Nanobody variants against a lasso peptide biosynthesis chaperone

The surface our nanobody covers is a stretch of beta sheet with a hydrophobic groove beside it, where the edge strand meets the helices. It belongs to the target, a PqqD family chaperone of lasso peptide biosynthesis from Actinomycetes. All the structures and binding effects we discuss are computed, and none is measured.

The target sequence: MMLALPREVVLTETESGAVLLNERDGRFWRLNGSGTVALRLLLEGRTPQEAAERLSGGERFRERALADVRGLVDALRAAGLVVVR

The starting nanobody: QVQLVESGGGMVQPGGSLRLSCAASGFTFSDDFMAWVRRAPGKGPEWVSTILDDGKNTYYADSVKGRFTISRDNAKNTLYLQMNSLKPEDTALYYCARLSFSEGGNIESPETYWGQGTQVTVSS

Backbone model:
């Protein structure tokens, strides 16, 4: 699965995470630090599993991190902030 | 008790300039993102510009890029919109908008609070 930003969506990283702006209608969304790292990795072509491994720091929390990454992808797609290529 | 009071509207000729202000009170201005939204006659709301809480990250609708500049003075709790090279299609009621985020999960959208608007009319 490979994710991309729609043409109208701009991602800006901040000190506390990131913001996503839909430039067509001005709607704004905020991501926390872990959400920002996950999204960046997915946009670079990493798998949800790879993103979860980066976020978990080890095997102990990998399943929870993977569920969180999948939940984030679902939320981003539902909001129209990413598309699957 | 949240108040957003816009001012600085008026009538100008095409090519003219105006500076809008929005005085904010009743919340911690420096914690929130701020925006300008306009409503032209017979049209729905149109996003114009957004500025983040740090006053440095700014965003503009394509229709106003290069002509409008959003800024804020967090010490004075005031949002500004400098409008240059005004066109008849810029005629609208201009609203100051507060974008307030609650603490949430990995991703959240804001609640939006509006002022009463200030009228800008661009005509010969």
């Amino acid at each position: 699965m490979m994710l991309a930003l729609p043409r109208e969506v701009v991602l800006t990283e901040t000190e506390s995470g990131a913001v996503l702006l839909n430039e067509r209608d001005g709607r704004f969304w905020r991501l926390n630090g872990s959400g920002t790292v996950a999204l960046r990795l997915l946009l670079e072509g990493r798998t949800p599993q790879e993103a979860a491994e980066r976020l978990s720091g080890g095997e102990r929390f990998r399943e929870r991190a993977l569920a969180d990454v999948r939940g984030l992808v679902d939320a981003l797609r539902a909001a129209g902030l990413v598309v699957v290529r | 008790q949240v108040q957003l009071v816009e001012s600085g509207g008026g009538m100008v000729q095409p090519g003219g300039s105006l500076r809008l202000s929005c005085a904010a009170s009743g919340f911690t201005f420096s914690d929130d993102f701020m925006a300008w939204v306009r409503r032209a006659p017979g049209k729905g709301p149109e996003w114009v510009s957004t500025i983040l809480d740090d006053g440095k990250n700014t965003y503009y609708a394509d229709s106003v890029k290069g002509r409008f500049t959003i800024s804020r003075d967090n010490a004075k709790n005031t949002l500004y919109l400098q409008m240059n090279s005004l066109k008849p299609e810029d005629t609208a009621l201009y609203y100051c908008a507060r974008l307030s985020f609650s603490e949430g999960g990995n991703i959240e959208s804001p609640e939006t609070y509006w002022g009463q608007g200030t009228q800008v009319t661009v005509s010969s």

Numbering is sequential along each chain and follows no antibody scheme. At the start, binder F33, T50, L52 and Y59 gather around target F28 on the sheet, while framework W47 and K65 meet the loop holding target E23. CDR3 pairs its backbone with target R30 and N32 and places its own I107 in the groove. Each candidate is made from, and compared with, the best design so far, which we call the working design.

1. With Y59Q/I107W, predicted affinity decreases sharply. Binder Y59 starts out hydrogen-bonded to target T12, and I107 sits among target W29, L31, L72 and L76. The mutant has no reliable placement. Tryptophan may overfill the groove, or glutamine may cover the sheet poorly, but we cannot separate the two.

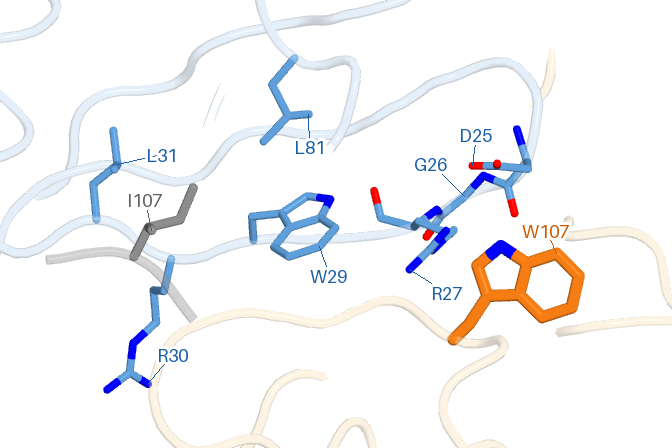
I107W overlaid on the earlier pose, with the old side chain gray, the new one orange, and target residues including W29, L31 and L81 blue. Each close-up shows one of several predicted models, with close polar atoms joined by dashes; only those that persist from model to model count as bonds in the text.

2. Y59V alone is less likely to bind, by the model. Tyrosine at this CDR2 position lies against target T12, L21 and F28, whereas valine reaches only L21 and loses the hydrogen bond. Binder L99 and P110 pick up contact with F28 as L52 lets go, apparently too little to replace the ring.

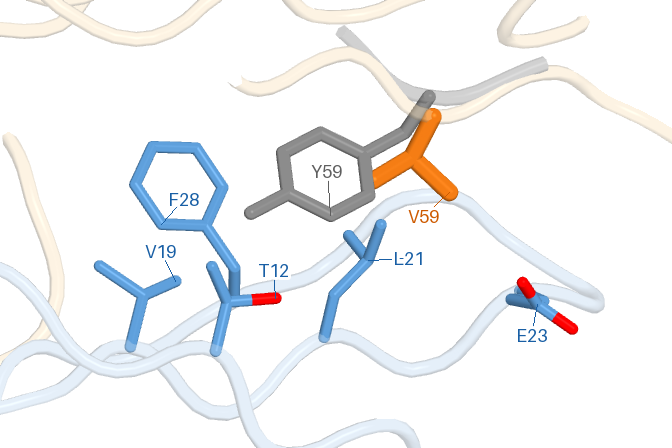
Y59V with target T12, L21 and F28.

3. Y59E/S109R brings a large decrease in predicted affinity. The mutations replace the ring on the sheet and a CDR3 serine that grazes target F28 and W29, and no trustworthy complex emerges. One plausible cost is putting a carboxylate over hydrophobic target L21 and F28.

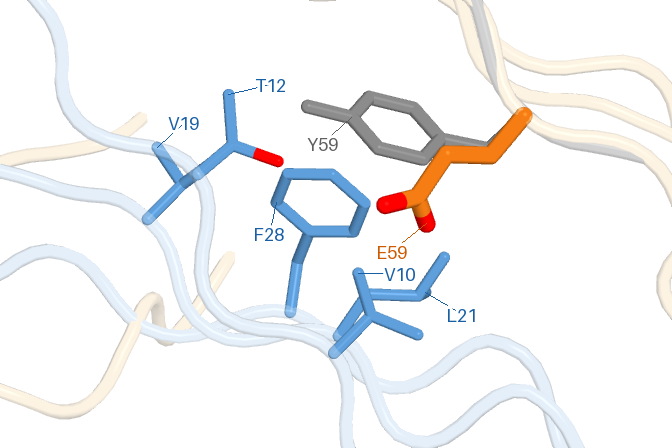
Y59E overlaid on the earlier pose, near target T12, L21 and F28.

4. F33L/Y59F leaves predicted affinity about the same, so we stay with the start. In CDR1, leucine keeps target F28 but loses V19. Phenylalanine at 59 gives up the hydrogen bond yet still covers target T12, L21 and F28, which suggests that the ring matters more than its hydroxyl.

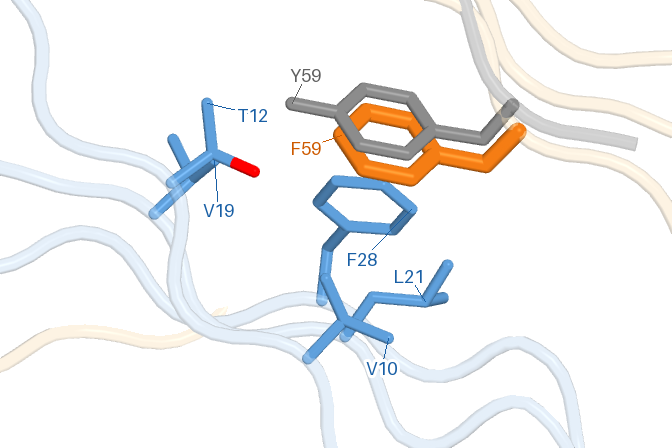
Y59F beside target T12, L21 and F28.

5. S109R on its own increases predicted affinity and gives us a new working design. Where serine only brushes the target, arginine rests against W29, although binder L52 loses target V19. A long side chain lying on the indole may explain the gain. This also points to Y59E as the trouble in candidate 3.

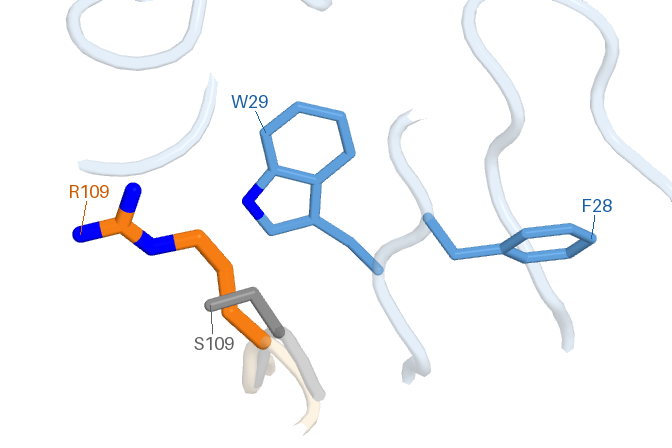
S109R with target F28 and W29.

6. F33V/T50V is about as likely to bind, by the model, and is not carried forward. Both valines retain contact with target F28, while position 33 loses target V19. Binder L52 regains V19 and W47 adds a hydrogen bond to the backbone of target E23, so small gains and losses may cancel.

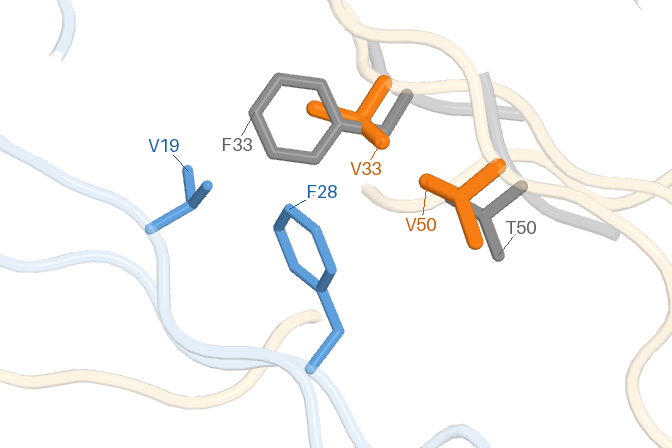
F33V/T50V near target V19 and F28.

7. After G104D, predicted affinity is essentially unchanged, and we keep the glycine. Neither residue at this CDR3 position holds a steady contact with the target. Binder R109 gains a hydrogen bond to the backbone of target F28, with no evident benefit.

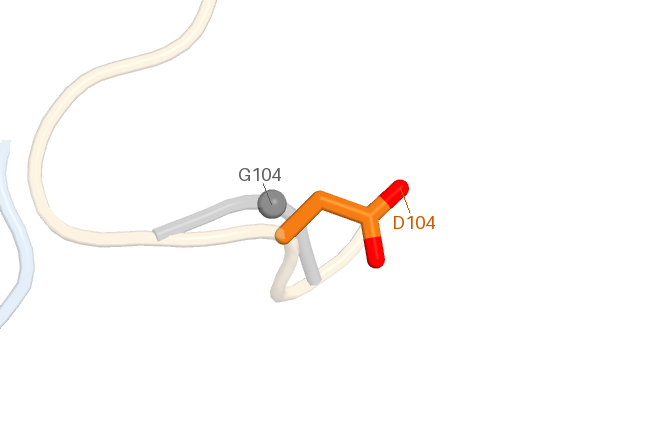
G104D, with no target residue near enough to draw.

8. L99E/N106T produces a large increase in predicted affinity, and both mutations join the working design. Glutamate lies against target F28, which leucine only skims. Threonine keeps the backbone pairing with target N32, trading asparagine's other hydrogen bonds to N32 and S34, and its contact with G35, for contact with L72. Its methyl group may suit that hydrophobic rim. Meanwhile, target F28 passes from binder T50, L52 and Y59 to F101 and P110. Neither mutation can take the credit alone.

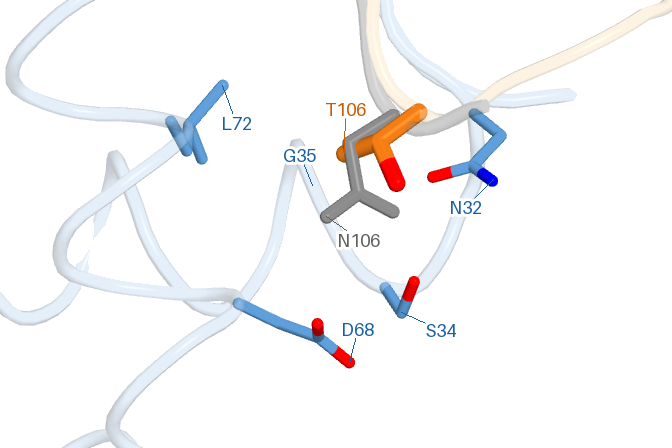
N106T among target N32, S34, G35 and L72.

9. Y59I/T106Q is far less likely to bind, by the model. Before the change, Y59 holds target T12 and L21, and T106 holds target N32 and L72. Afterward, the binder's position is uncertain. Isoleucine may share valine's shortcoming at 59, and the longer glutamine may fit the rim poorly.

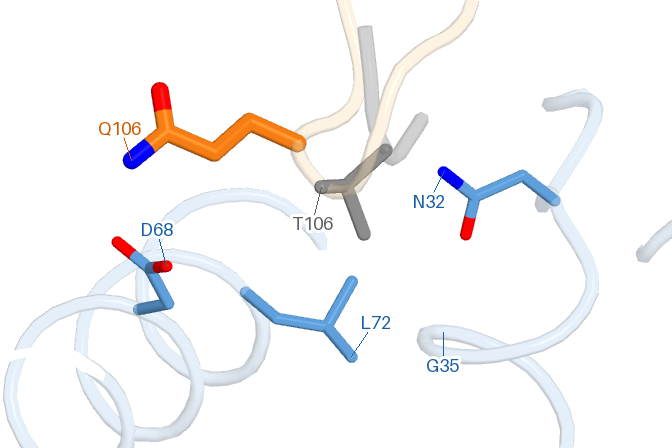
T106Q near target N32, D68 and L72.

10. For Y59I/E108W, predicted affinity decreases steeply. Binder E108 pairs its backbone with target R30 and also forms a salt bridge to it, which tryptophan cannot supply. With the ring at 59 gone as well, and no dependable complex to inspect, either mutation could be responsible.

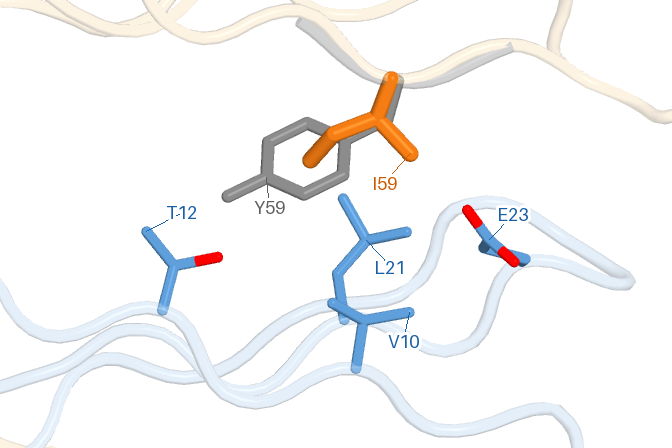
Y59I overlaid on the earlier pose, with target T12, L21 and E23.

11. E99Y makes no appreciable difference to predicted affinity, and glutamate stays. Both side chains lean on target F28, so the negative charge seems dispensable. Binder F33 and E108 gain packing against target R30, while I107 loses target L31 and L76, perhaps an even trade.

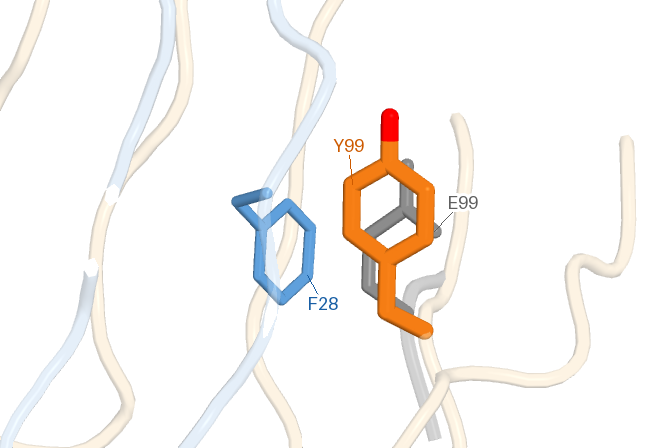
E99Y beside target F28.

12. R109D/P110L greatly decreases predicted affinity. In the working design, R109 lies on target W29, close to the like charge of target R27, and P110 touches target F28. Aspartate would remove that repulsion, yet the model finds no convincing arrangement. It may be too short to cover W29, or the loop may need proline's rigidity.

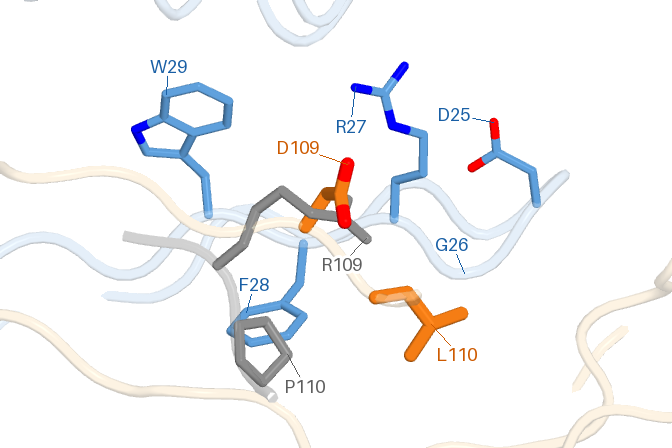
R109D/P110L with target R27, F28 and W29.

13. The model rates E99V/F101W much less likely to bind. Valine still touches target F28, and tryptophan adds target W29 to phenylalanine's contacts with F28 and R30. Binder I107 does lose target L72, but the contacts do not readily explain so large a drop.

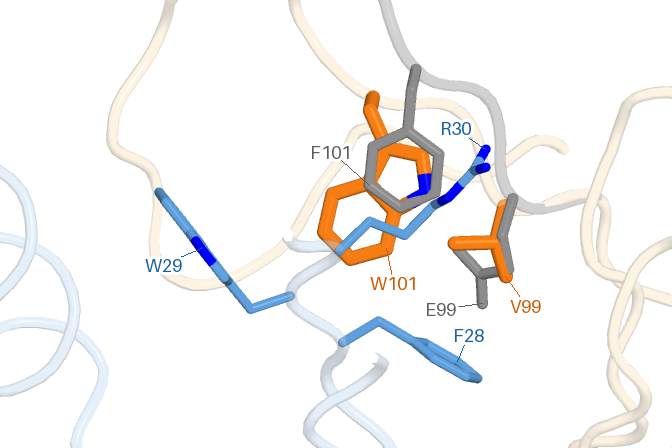
E99V/F101W near target F28, W29 and R30, with the old binder overlaid on the new pose.

14. With F101G/E108P, we see a large decrease in predicted affinity. Glycine gives up the ring's packing against target F28 and R30. Proline touches F28 but has neither an amide hydrogen nor a charge, and both the backbone bond and the salt bridge to R30 disappear. The binder shifts and its T106 leaves target N32 and L72, as though CDR3 is peeling off the strand.

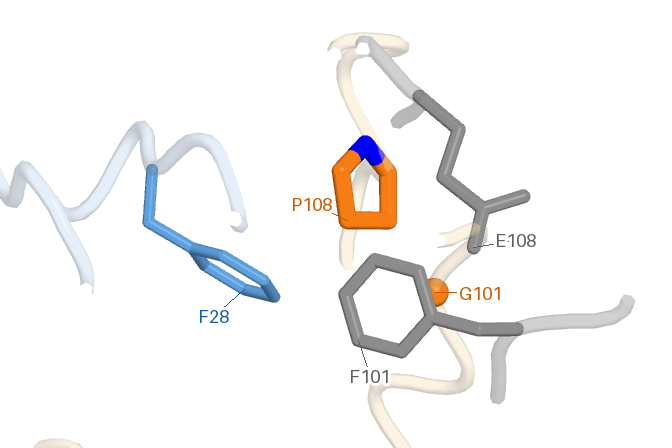
F101G/E108P near target F28, with the old binder overlaid on the new pose.

15. R109K/P110L is much less likely to bind, by the model. The old residues rest on target W29 and F28, and the new ones cannot be placed with confidence. Because lysine preserves the charge and much of the length, suspicion falls on P110L, shared with candidate 12, though we have not seen it alone.

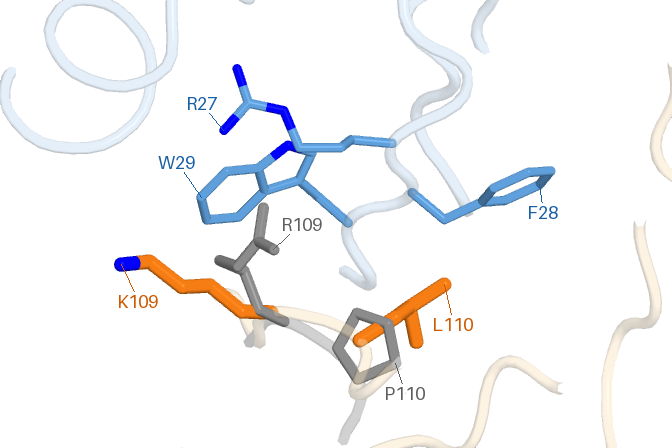
R109K/P110L beside target R27, F28 and W29.

16. L52I/E99D decreases predicted affinity by a wide margin. Binder L52 only grazes target T14 and V19, while E99 contacts target F28, and the mutant yields no well-defined complex. Aspartate may bring its charge too close to that ring, or the branched isoleucine may disturb CDR2.

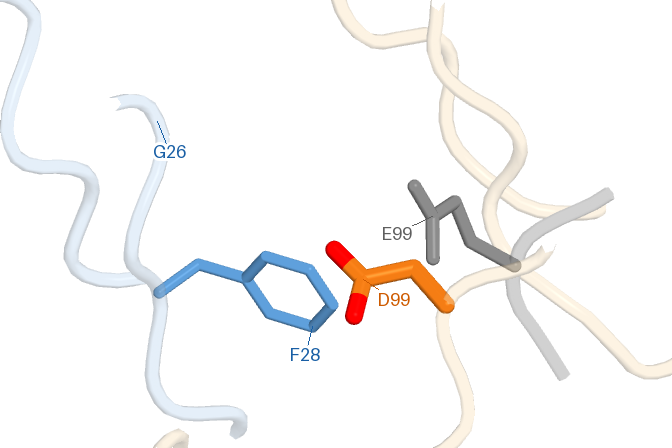
E99D with target G26 and F28.

17. F101D/T106N makes binding far less likely in the model. Aspartate exchanges aromatic packing for a salt bridge to target R30, but binder E108 loses its own, as if the two acids compete. The restored asparagine has no steady contact, whereas threonine holds target N32 and L72.

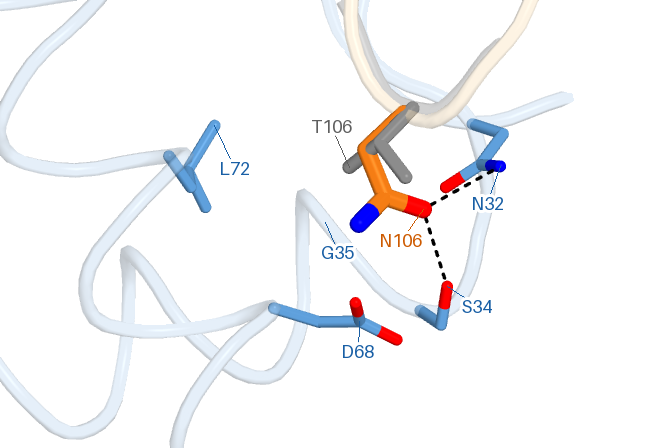
T106N among target N32, S34 and L72.

18. With T50V/I107L, predicted affinity increases, and we carry both forward. Valine adds target F28 to threonine's contact with L21. Leucine keeps target W29, L31 and L76 and exchanges L72 for A75 and L81, while binder W47 gains a hydrogen bond to the backbone of target E23. A closer hydrophobic fit is plausible at both sites, but neither mutation is isolated.

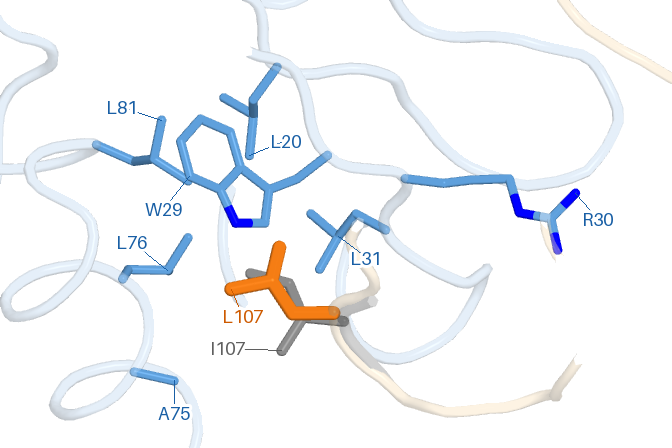
I107L with target W29, L31, A75, L76 and L81.

19. D53E/R109E holds predicted affinity roughly level, and the working design stands. Neither acid at 53 engages the target steadily. At 109, glutamate replaces arginine's packing against target R27 and hydrogen bond to the F28 backbone with a salt bridge to R27. Both rest on target W29, suggesting that reach matters more here than the sign of the charge.

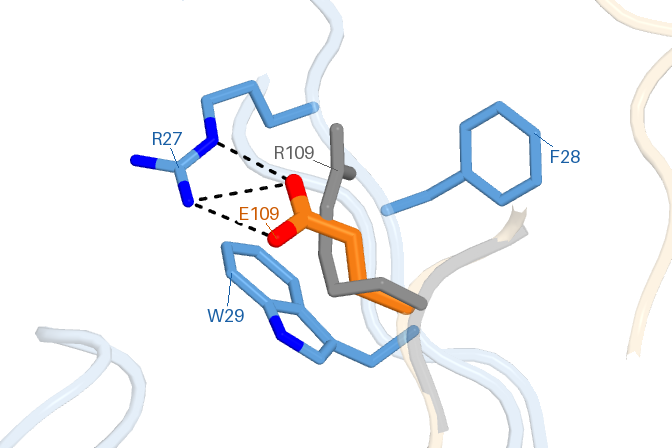
R109E near target R27, F28 and W29.

The best design of the series is candidate 18, which carries T50V/L99E/N106T/I107L/S109R. Its interface is modelled with confidence, and its predicted affinity is far above that of the start.

Its sequence: QVQLVESGGGMVQPGGSLRLSCAASGFTFSDDFMAWVRRAPGKGPEWVSVILDDGKNTYYADSVKGRFTISRDNAKNTLYLQMNSLKPEDTALYYCARESFSEGGTLERPETYWGQGTQVTVSS

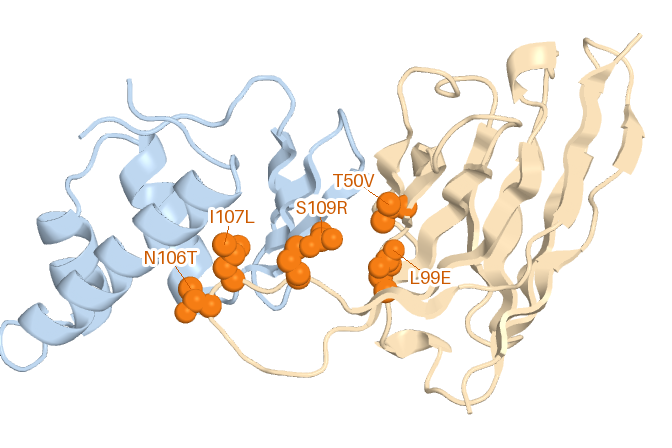
The whole final complex, with the target pale blue, the binder pale orange and the side chains that differ from the start as orange spheres.

So what does this target want from a binder? The predictions favor a CDR3 that runs along the edge strand, with binder 106 and 108 pairing their backbones with target N32 and R30, and E108 adding a salt bridge. They favor an aliphatic residue such as leucine at 107 in the groove, with threonine at 106 on the rim. Binder F101 and P110 flank target F28, together with glutamate or tyrosine at 99, and position 109 suits a side chain long enough to lie on target W29, whether arginine or glutamate. On the sheet, the preference is for an aromatic ring at binder 59, accompanied in the best design by valine at 50, with W47 and K65 holding the loop around target E23.

The predictions argue most directly against removing the ring at 59. On the evidence of paired mutations, they also disfavor tryptophan at 107 and replacing F101, E108 or P110. An added contact or salt bridge seems to be worth little when it unsettles the fit of CDR3 along the strand and groove.